Client: Which surface of the target, a bacterial methylmalonyl-CoA epimerase, does this 65-residue minibinder cover?

Target: MIKKINHVGVAVKDLDKAVSLFENAFGAKVIFRKVFEDQKLESAMVSMGENRFELSQTIDPDGVMGKFIENRGEGIHHVSLQVEDMEKAIAHFENQGLKVVGKGTVGSGGNKICFLHPKDIFGVLIEIIEPAKG

Starting binder: SEKEKYEKELNKLIAKIKEAKENDDDDDDDAFYYYVIYTRLFRHAYDGAKKYLTEEELKKYRKRL

Predicted complex (target, then binder):
Amino acid sequence: MIKKINHVGVAVKDLDKAVSLFENAFGAKVIFRKVFEDQKLESAMVSMGENRFELSQTIDPDGVMGKFIENRGEGIHHVSLQVEDMEKAIAHFENQGLKVVGKGTVGSGGNKICFLHPKDIFGVLIEIIEPAKG
Amino acid sequence: SEKEKYEKELNKLIAKIKEAKENDDDDDDDAFYYYVIYTRLFRHAYDGAKKYLTEEELKKYRKRL
């Protein structure tokens, strides 16, 4: 059961320009901005009402985000969907013929995360998140 | 322990990332998306591990990517 869209991820070449555009054109407000050393990229999470976008720029052109932009250009990177129960969601997705990747990964705060491989969903990279309770 | 669970997960994800890099070629979008997915999962696990691992321990995992 999908509860809501958690956020939309967007790959950009220039994070400062992207943040300024979202602020000026859409009234977005920056929630946080952070460098992710493990992926050699910087992200800004912005909000527009109840909607959140994760804007990400590579720091290392040979890193994963750099390769994504080289292969796909700027644009939507992924959509993150929030579920209430990860185990039930995974069972349902697999019954529907979708490829679940990364079962069992737990992030900060206890959030459970996995992905659906885009090959069976029209090329859309889907992140699935169950937020920690409490 | 939570530390041991995160260390096992980080090691697994590093191996998956390396495998995906070896299989990534110009005409196989499938392998490229595995590289994207496992790298992003590593970020999530890395962020979760910060509560249980020291900066020096985390640096060792980060450098293996």

Consultant: It covers several strands and their neighboring loops and helices. The binder's second helix lies across hydrophobic target residues such as V101 and F115 and reaches the charged E54 and E127, while its first helix meets the stretch from T105 to G107. Every structure and outcome here is a prediction, with no measurement behind it.

Client: The starting binder is the incumbent. What does L to G at position 41, in the second helix, do?

Consultant: Predicted binding is weaker. L41 rests against target T105, I113 and F115, whereas glycine hardly reaches them. It probably leaves a gap, and may also loosen the helix.

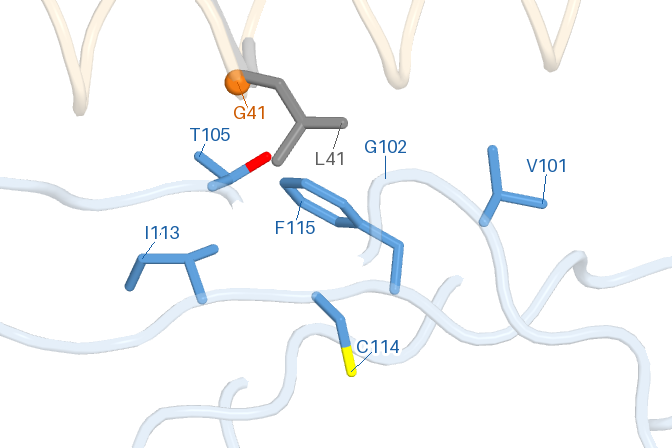
L to G at position 41 near target T105, I113 and F115, with the old side chain gray, the new one orange and target residues blue. In every panel, a dashed line is a polar contact in that particular model; the discussion ignores those that don't recur across predictions.

Client: And F to Y at position 32?

Consultant: That mutant ranks lower. Tyrosine hydrogen bonds to the backbone of target F68 but gives up phenylalanine's packing against K67 and F68, apparently a poor trade.

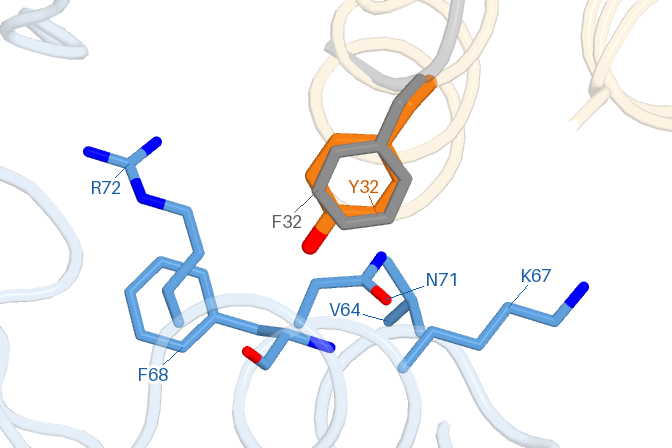
F to Y at position 32, beside target K67 and F68.

Client: What about I to V at position 37, F to L at 42 and D to V at 47?

Consultant: Predicted binding is far weaker. V37 keeps target V101 and F115 but loses H117 and L125, L42 only grazes target D38, and V47 exchanges a salt bridge with target K34 for contact with S108. Any of these could contribute.

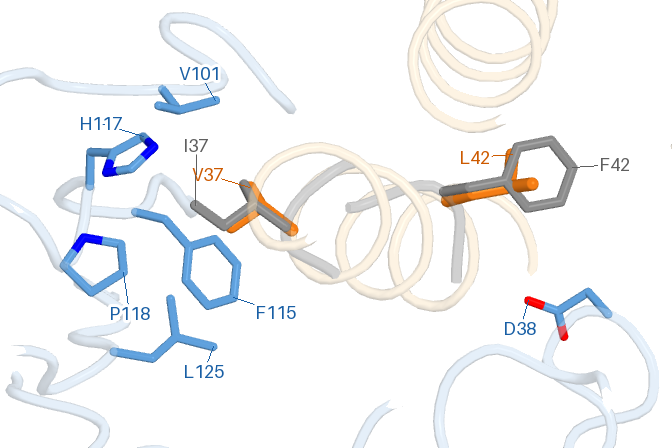
I to V at position 37 and F to L at 42, with target D38, V101 and F115.

Client: R to L at position 62, in the third helix?

Consultant: The rank is about the same, so the incumbent stays. Both side chains lie against target E37 and D38, suggesting that positive charge adds little here despite the acidic neighbors.

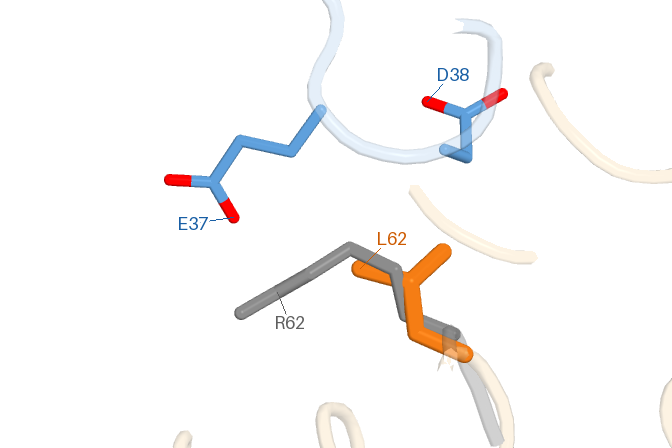
R to L at position 62, beside target E37 and D38.

Client: How does T to N at position 39 fare?

Consultant: It ranks higher and becomes the incumbent. Like threonine, asparagine touches target Q39 and V64 and hydrogen bonds to Q39 through its backbone, so local contacts don't explain the gain. A new salt bridge from binder K50 to target E37 may help.

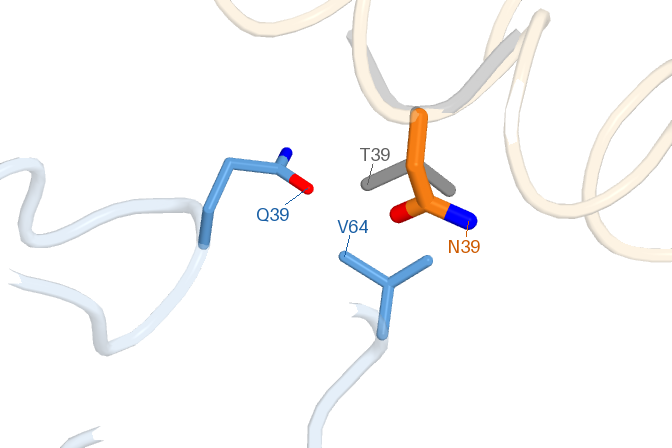
T to N at position 39, with target Q39 and V64.

Client: With N39 in place, what about A to S at position 45?

Consultant: Predicted binding weakens. Either residue just brushes target T105 and V106, but binder Y6 loses its hydrogen bond to target G107 and the K50 salt bridge disappears. Serine, less suited to helices, may shift the fit.

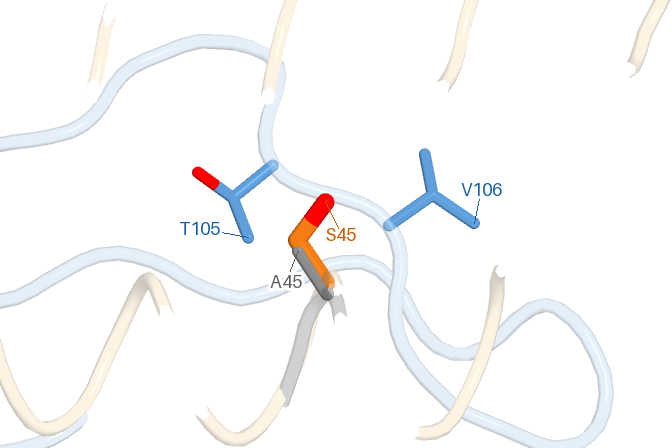
A to S at position 45, near target T105 and V106.

Client: R to Y at position 40?

Consultant: This ranks lower. Arginine forms salt bridges with target E54 and E127 and a hydrogen bond with H78. Tyrosine loses these and lies against M65, H77, H78 and F115, where a rigid ring may fit awkwardly.

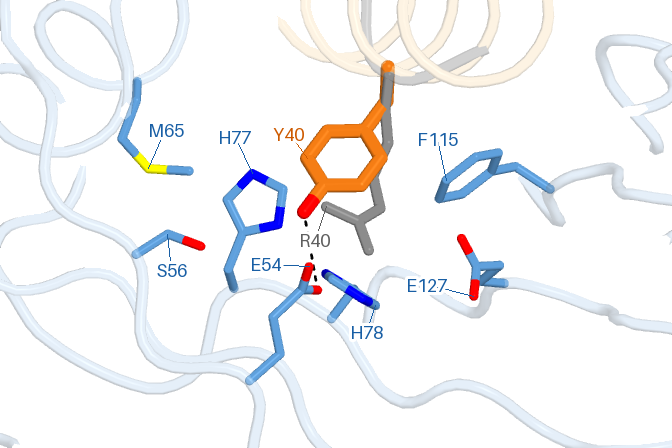
R to Y at position 40, among target E54, H78, F115 and E127.

Client: Y to D at position 33?

Consultant: Predicted binding is essentially unchanged, and tyrosine stays. Aspartate loses target F68, keeps H117 and P118, and replaces a hydrogen bond to R72 with a salt bridge, plausibly offsetting the lost ring.

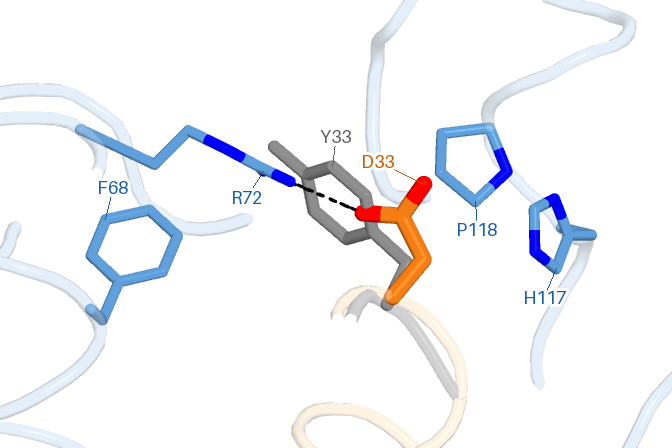
Y to D at position 33, with target F68, R72, H117 and P118.

Client: G to T at position 48?

Consultant: The mutant ranks below the incumbent. Threonine hydrogen bonds to the backbone of target V106, G107 and S108, which glycine scarcely meets. However, binder Y6 loses its hold on V106 and G107, so the added side chain may displace it.

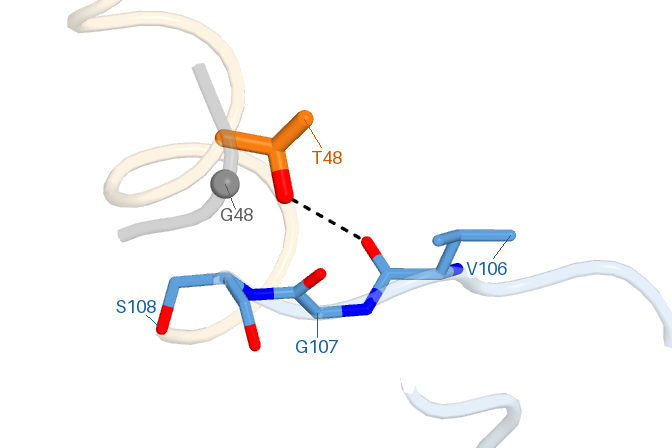
G to T at position 48, beside target V106, G107 and S108.

Client: Take Y to H at position 6, N to F at 39 and R to H at 62.

Consultant: Together they rank far lower. H6 makes no lasting contact with the target, and F39 keeps target V64 but loses Q39. H62 gains a hydrogen bond to the backbone of target D38 while leaving E37. The cost can't be assigned to one change.

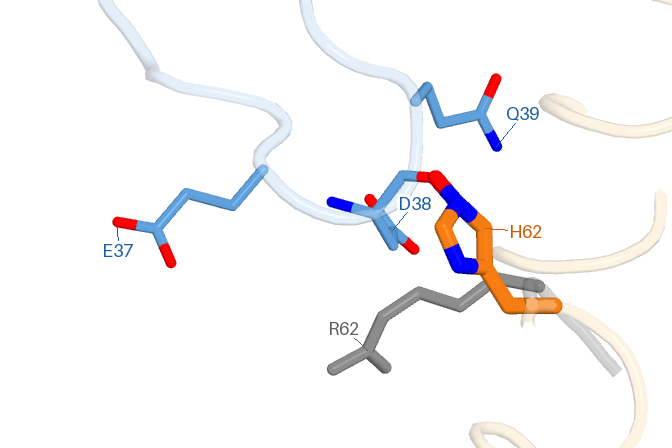
R to H at position 62, near target E37, D38 and Q39.

Client: Y to Q at position 34, R to K at 43 and D to I at 47?

Consultant: Weaker binding is predicted. Q34 keeps target V101 but loses H117, and I47 cannot form the salt bridge to target K34. K43 preserves arginine's contacts, including the salt bridge to target E54, so it seems the least likely cause.

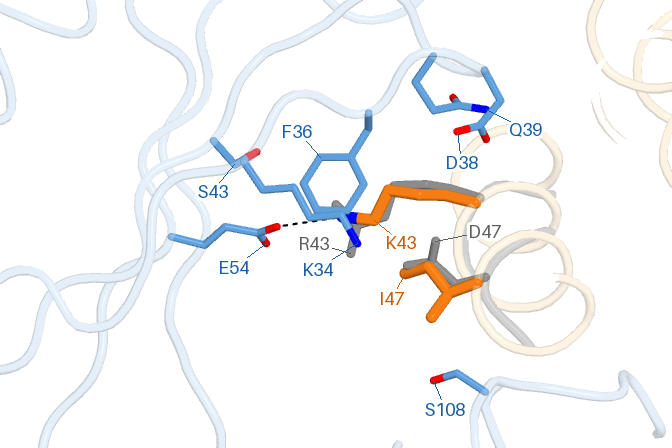
R to K at position 43 and D to I at 47, with target K34, F36 and E54.

Client: Y to F at position 34, L to I at 41 and F to L at 42?

Consultant: This mutant ranks far lower. F34 adds contact with target K99, but I41 trades target G102 and I113 for V101, and L42 comes away from target D38. Binder Y6 also loses its hydrogen bonds, so the changes may disturb the fit more widely.

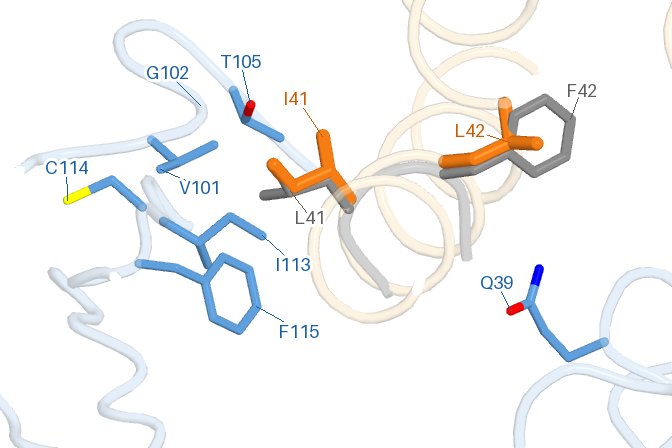
L to I at position 41 and F to L at 42, with target V101, T105, I113 and F115.

Client: Y to Q at position 6, E to K at 9 and F to L at 42?

Consultant: Predicted binding is much weaker. Q6 lets go of target V106 and G107, K9 bonds to the backbone of G104 instead of to T105, and L42 hardly reaches D38. L42 recurs in large losses, though always alongside other changes.

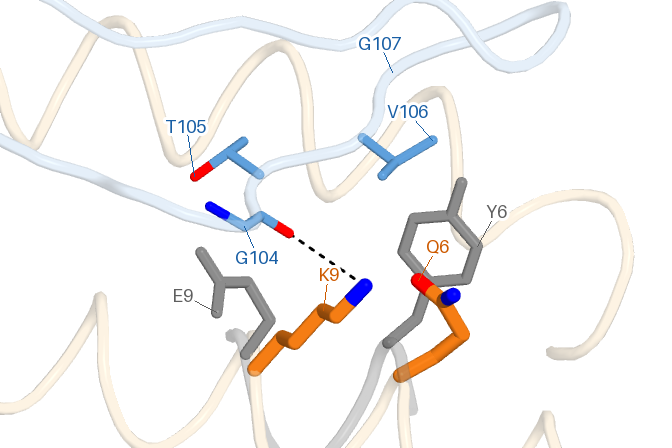
E to K at position 9 and Y to Q at 6, along target G104 to G107.

Client: F to Y at position 32, V to K at 36 and R to Y at 43?

Consultant: They rank far lower. Y32 repeats its earlier trade, and K36 reaches target H77. Y43 bonds to the backbone of target D38 but loses F36 and the E54 salt bridge, which may deepen the loss seen with Y32 alone.

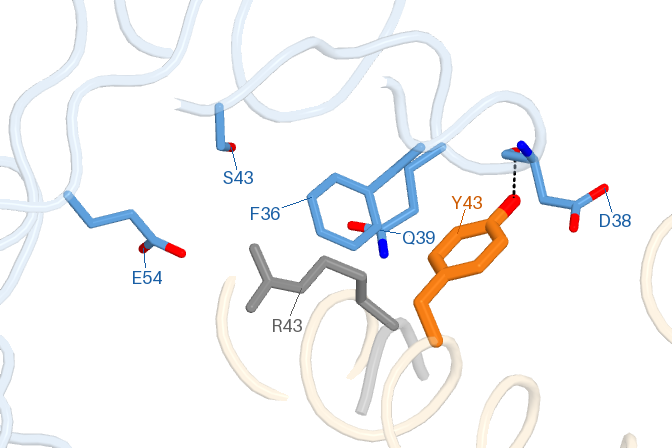
R to Y at position 43, with target F36, D38, Q39 and E54.

Client: K to Y at position 5, E to Y at 9 and R to M at 40?

Consultant: Predicted binding is stronger, and all of these carry into the new incumbent. Where lysine has no stable contact, Y5 lies against target V106 and hydrogen bonds to the backbone of G104 and V106. Y9 retains glutamate's contacts with target T105. M40 gives up the salt bridges and settles against target H77, H78 and F115, perhaps fitting better than tyrosine because it is flexible. Their separate shares are unknown.

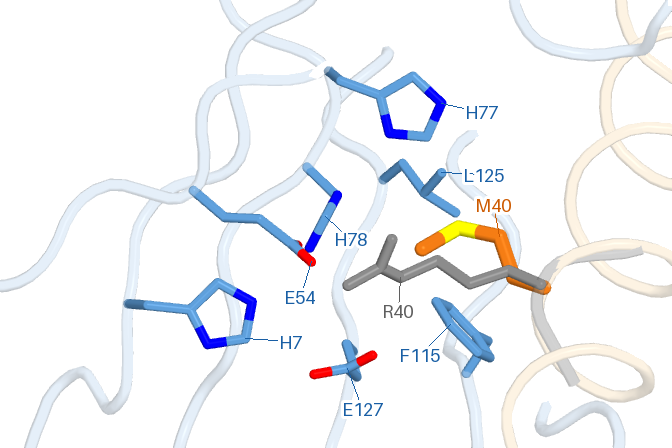
R to M at position 40, among target E54, H77, H78, F115 and E127.

Client: From there, Y to F at position 5?

Consultant: It ranks lower. The ring still meets target V106, but without the hydroxyl the backbone hydrogen bonds vanish, which suggests that they matter.

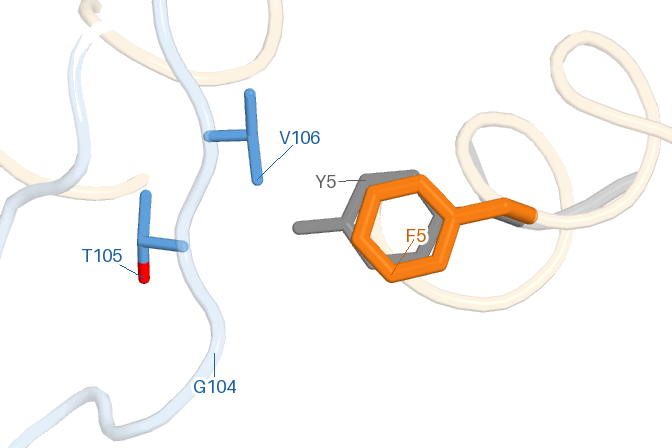
Y to F at position 5, beside target G104, T105 and V106.

Client: Y to E at position 34, R to K at 43 and D to E at 47?

Consultant: The rank holds about level, so the incumbent remains. E34 swaps contact with target V101 and H117 for a salt bridge to K99. K43 and E47 keep the salt bridges to target E54 and K34, and that preserved pairing may explain the tolerance.

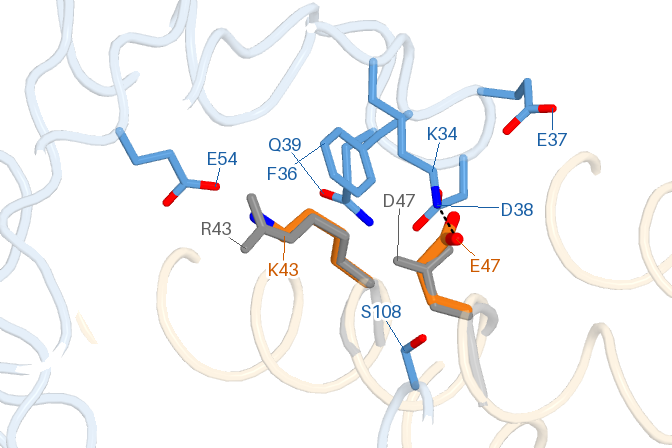
R to K at position 43 and D to E at 47, with target K34, F36 and E54.

Client: Y to W at position 9, I to V at 37 and L to I at 65?

Consultant: Predicted binding is weaker. W9 keeps target T105 and adds G102, but V37 again falls short of H117 and L125, and the terminal I65 only skims D38. The lost packing is a plausible cause.

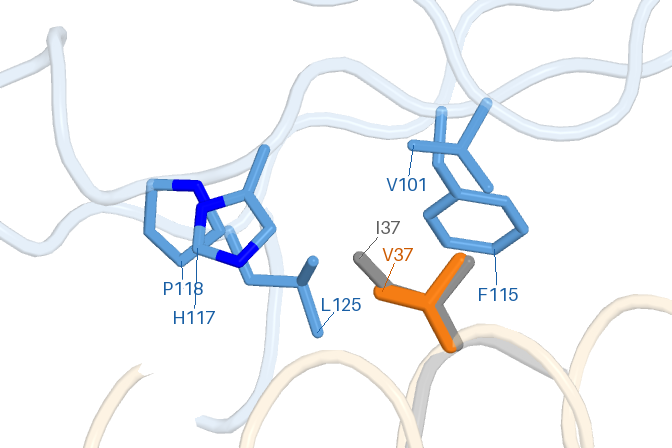
I to V at position 37, with target V101, F115, H117 and L125.

Client: Y to D at position 33, L to A at 41 and R to K at 43?

Consultant: This ranks about even and is not adopted. D33 again pairs with target R72, and K43 with E54. A41 loses most of leucine's packing, so either gains elsewhere compensate, such as binder D30 pairing with target K119, or alanine supports the helix better than glycine does.

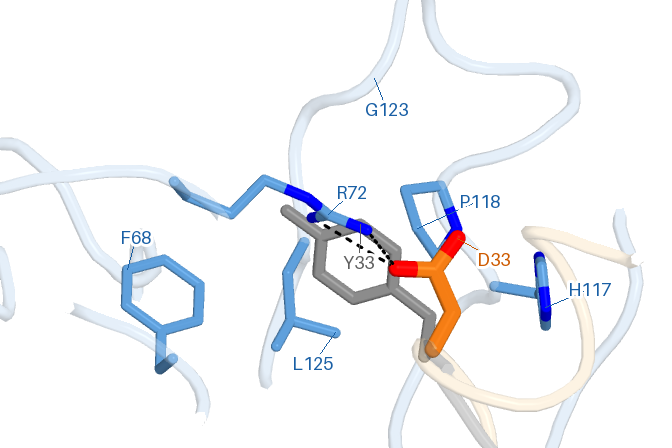
Y to D at position 33, near target F68, R72, H117 and P118.

Client: Which design is best overall, and what does this target want?

Consultant: The incumbent with Y5, Y9, N39 and M40, which ranks far higher than the start and has a confidently predicted interface.

Final binder: SEKEYYEKYLNKLIAKIKEAKENDDDDDDDAFYYYVIYNMLFRHAYDGAKKYLTEEELKKYRKRL

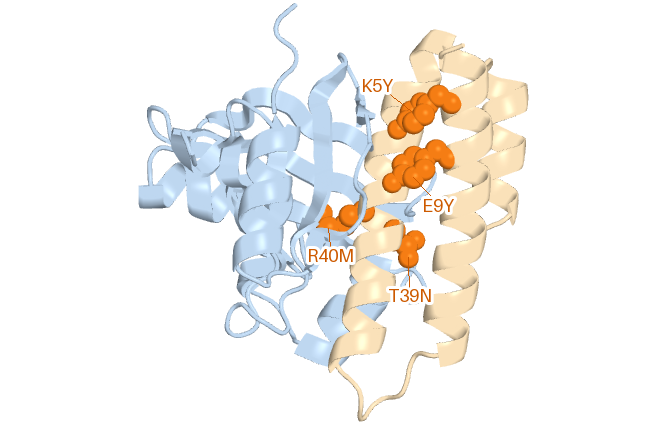
The final complex, with the target pale blue, the binder pale orange and side chains that differ from the start as orange spheres.

Consultant: The predictions favor tyrosines at binder positions 5, 6 and 9, hydrogen bonding along target G104 to V106, with the clearest evidence for the hydroxyl at 5. In the second helix they favor phenylalanine at 32, asparagine at 39, alanine at 45 and glycine at 48. On evidence from combined changes, they also favor I37 and M40 near target F115, F42 against target D38, a positive residue at 43 for target E54 and a negative one at 47 for target K34.

Positions 33 and 62 appear more forgiving. Avoid glycine at 41, tyrosine at 32 or 40, and new hydrogen bonds that come at the cost of existing packing or of Y6's hold on the target.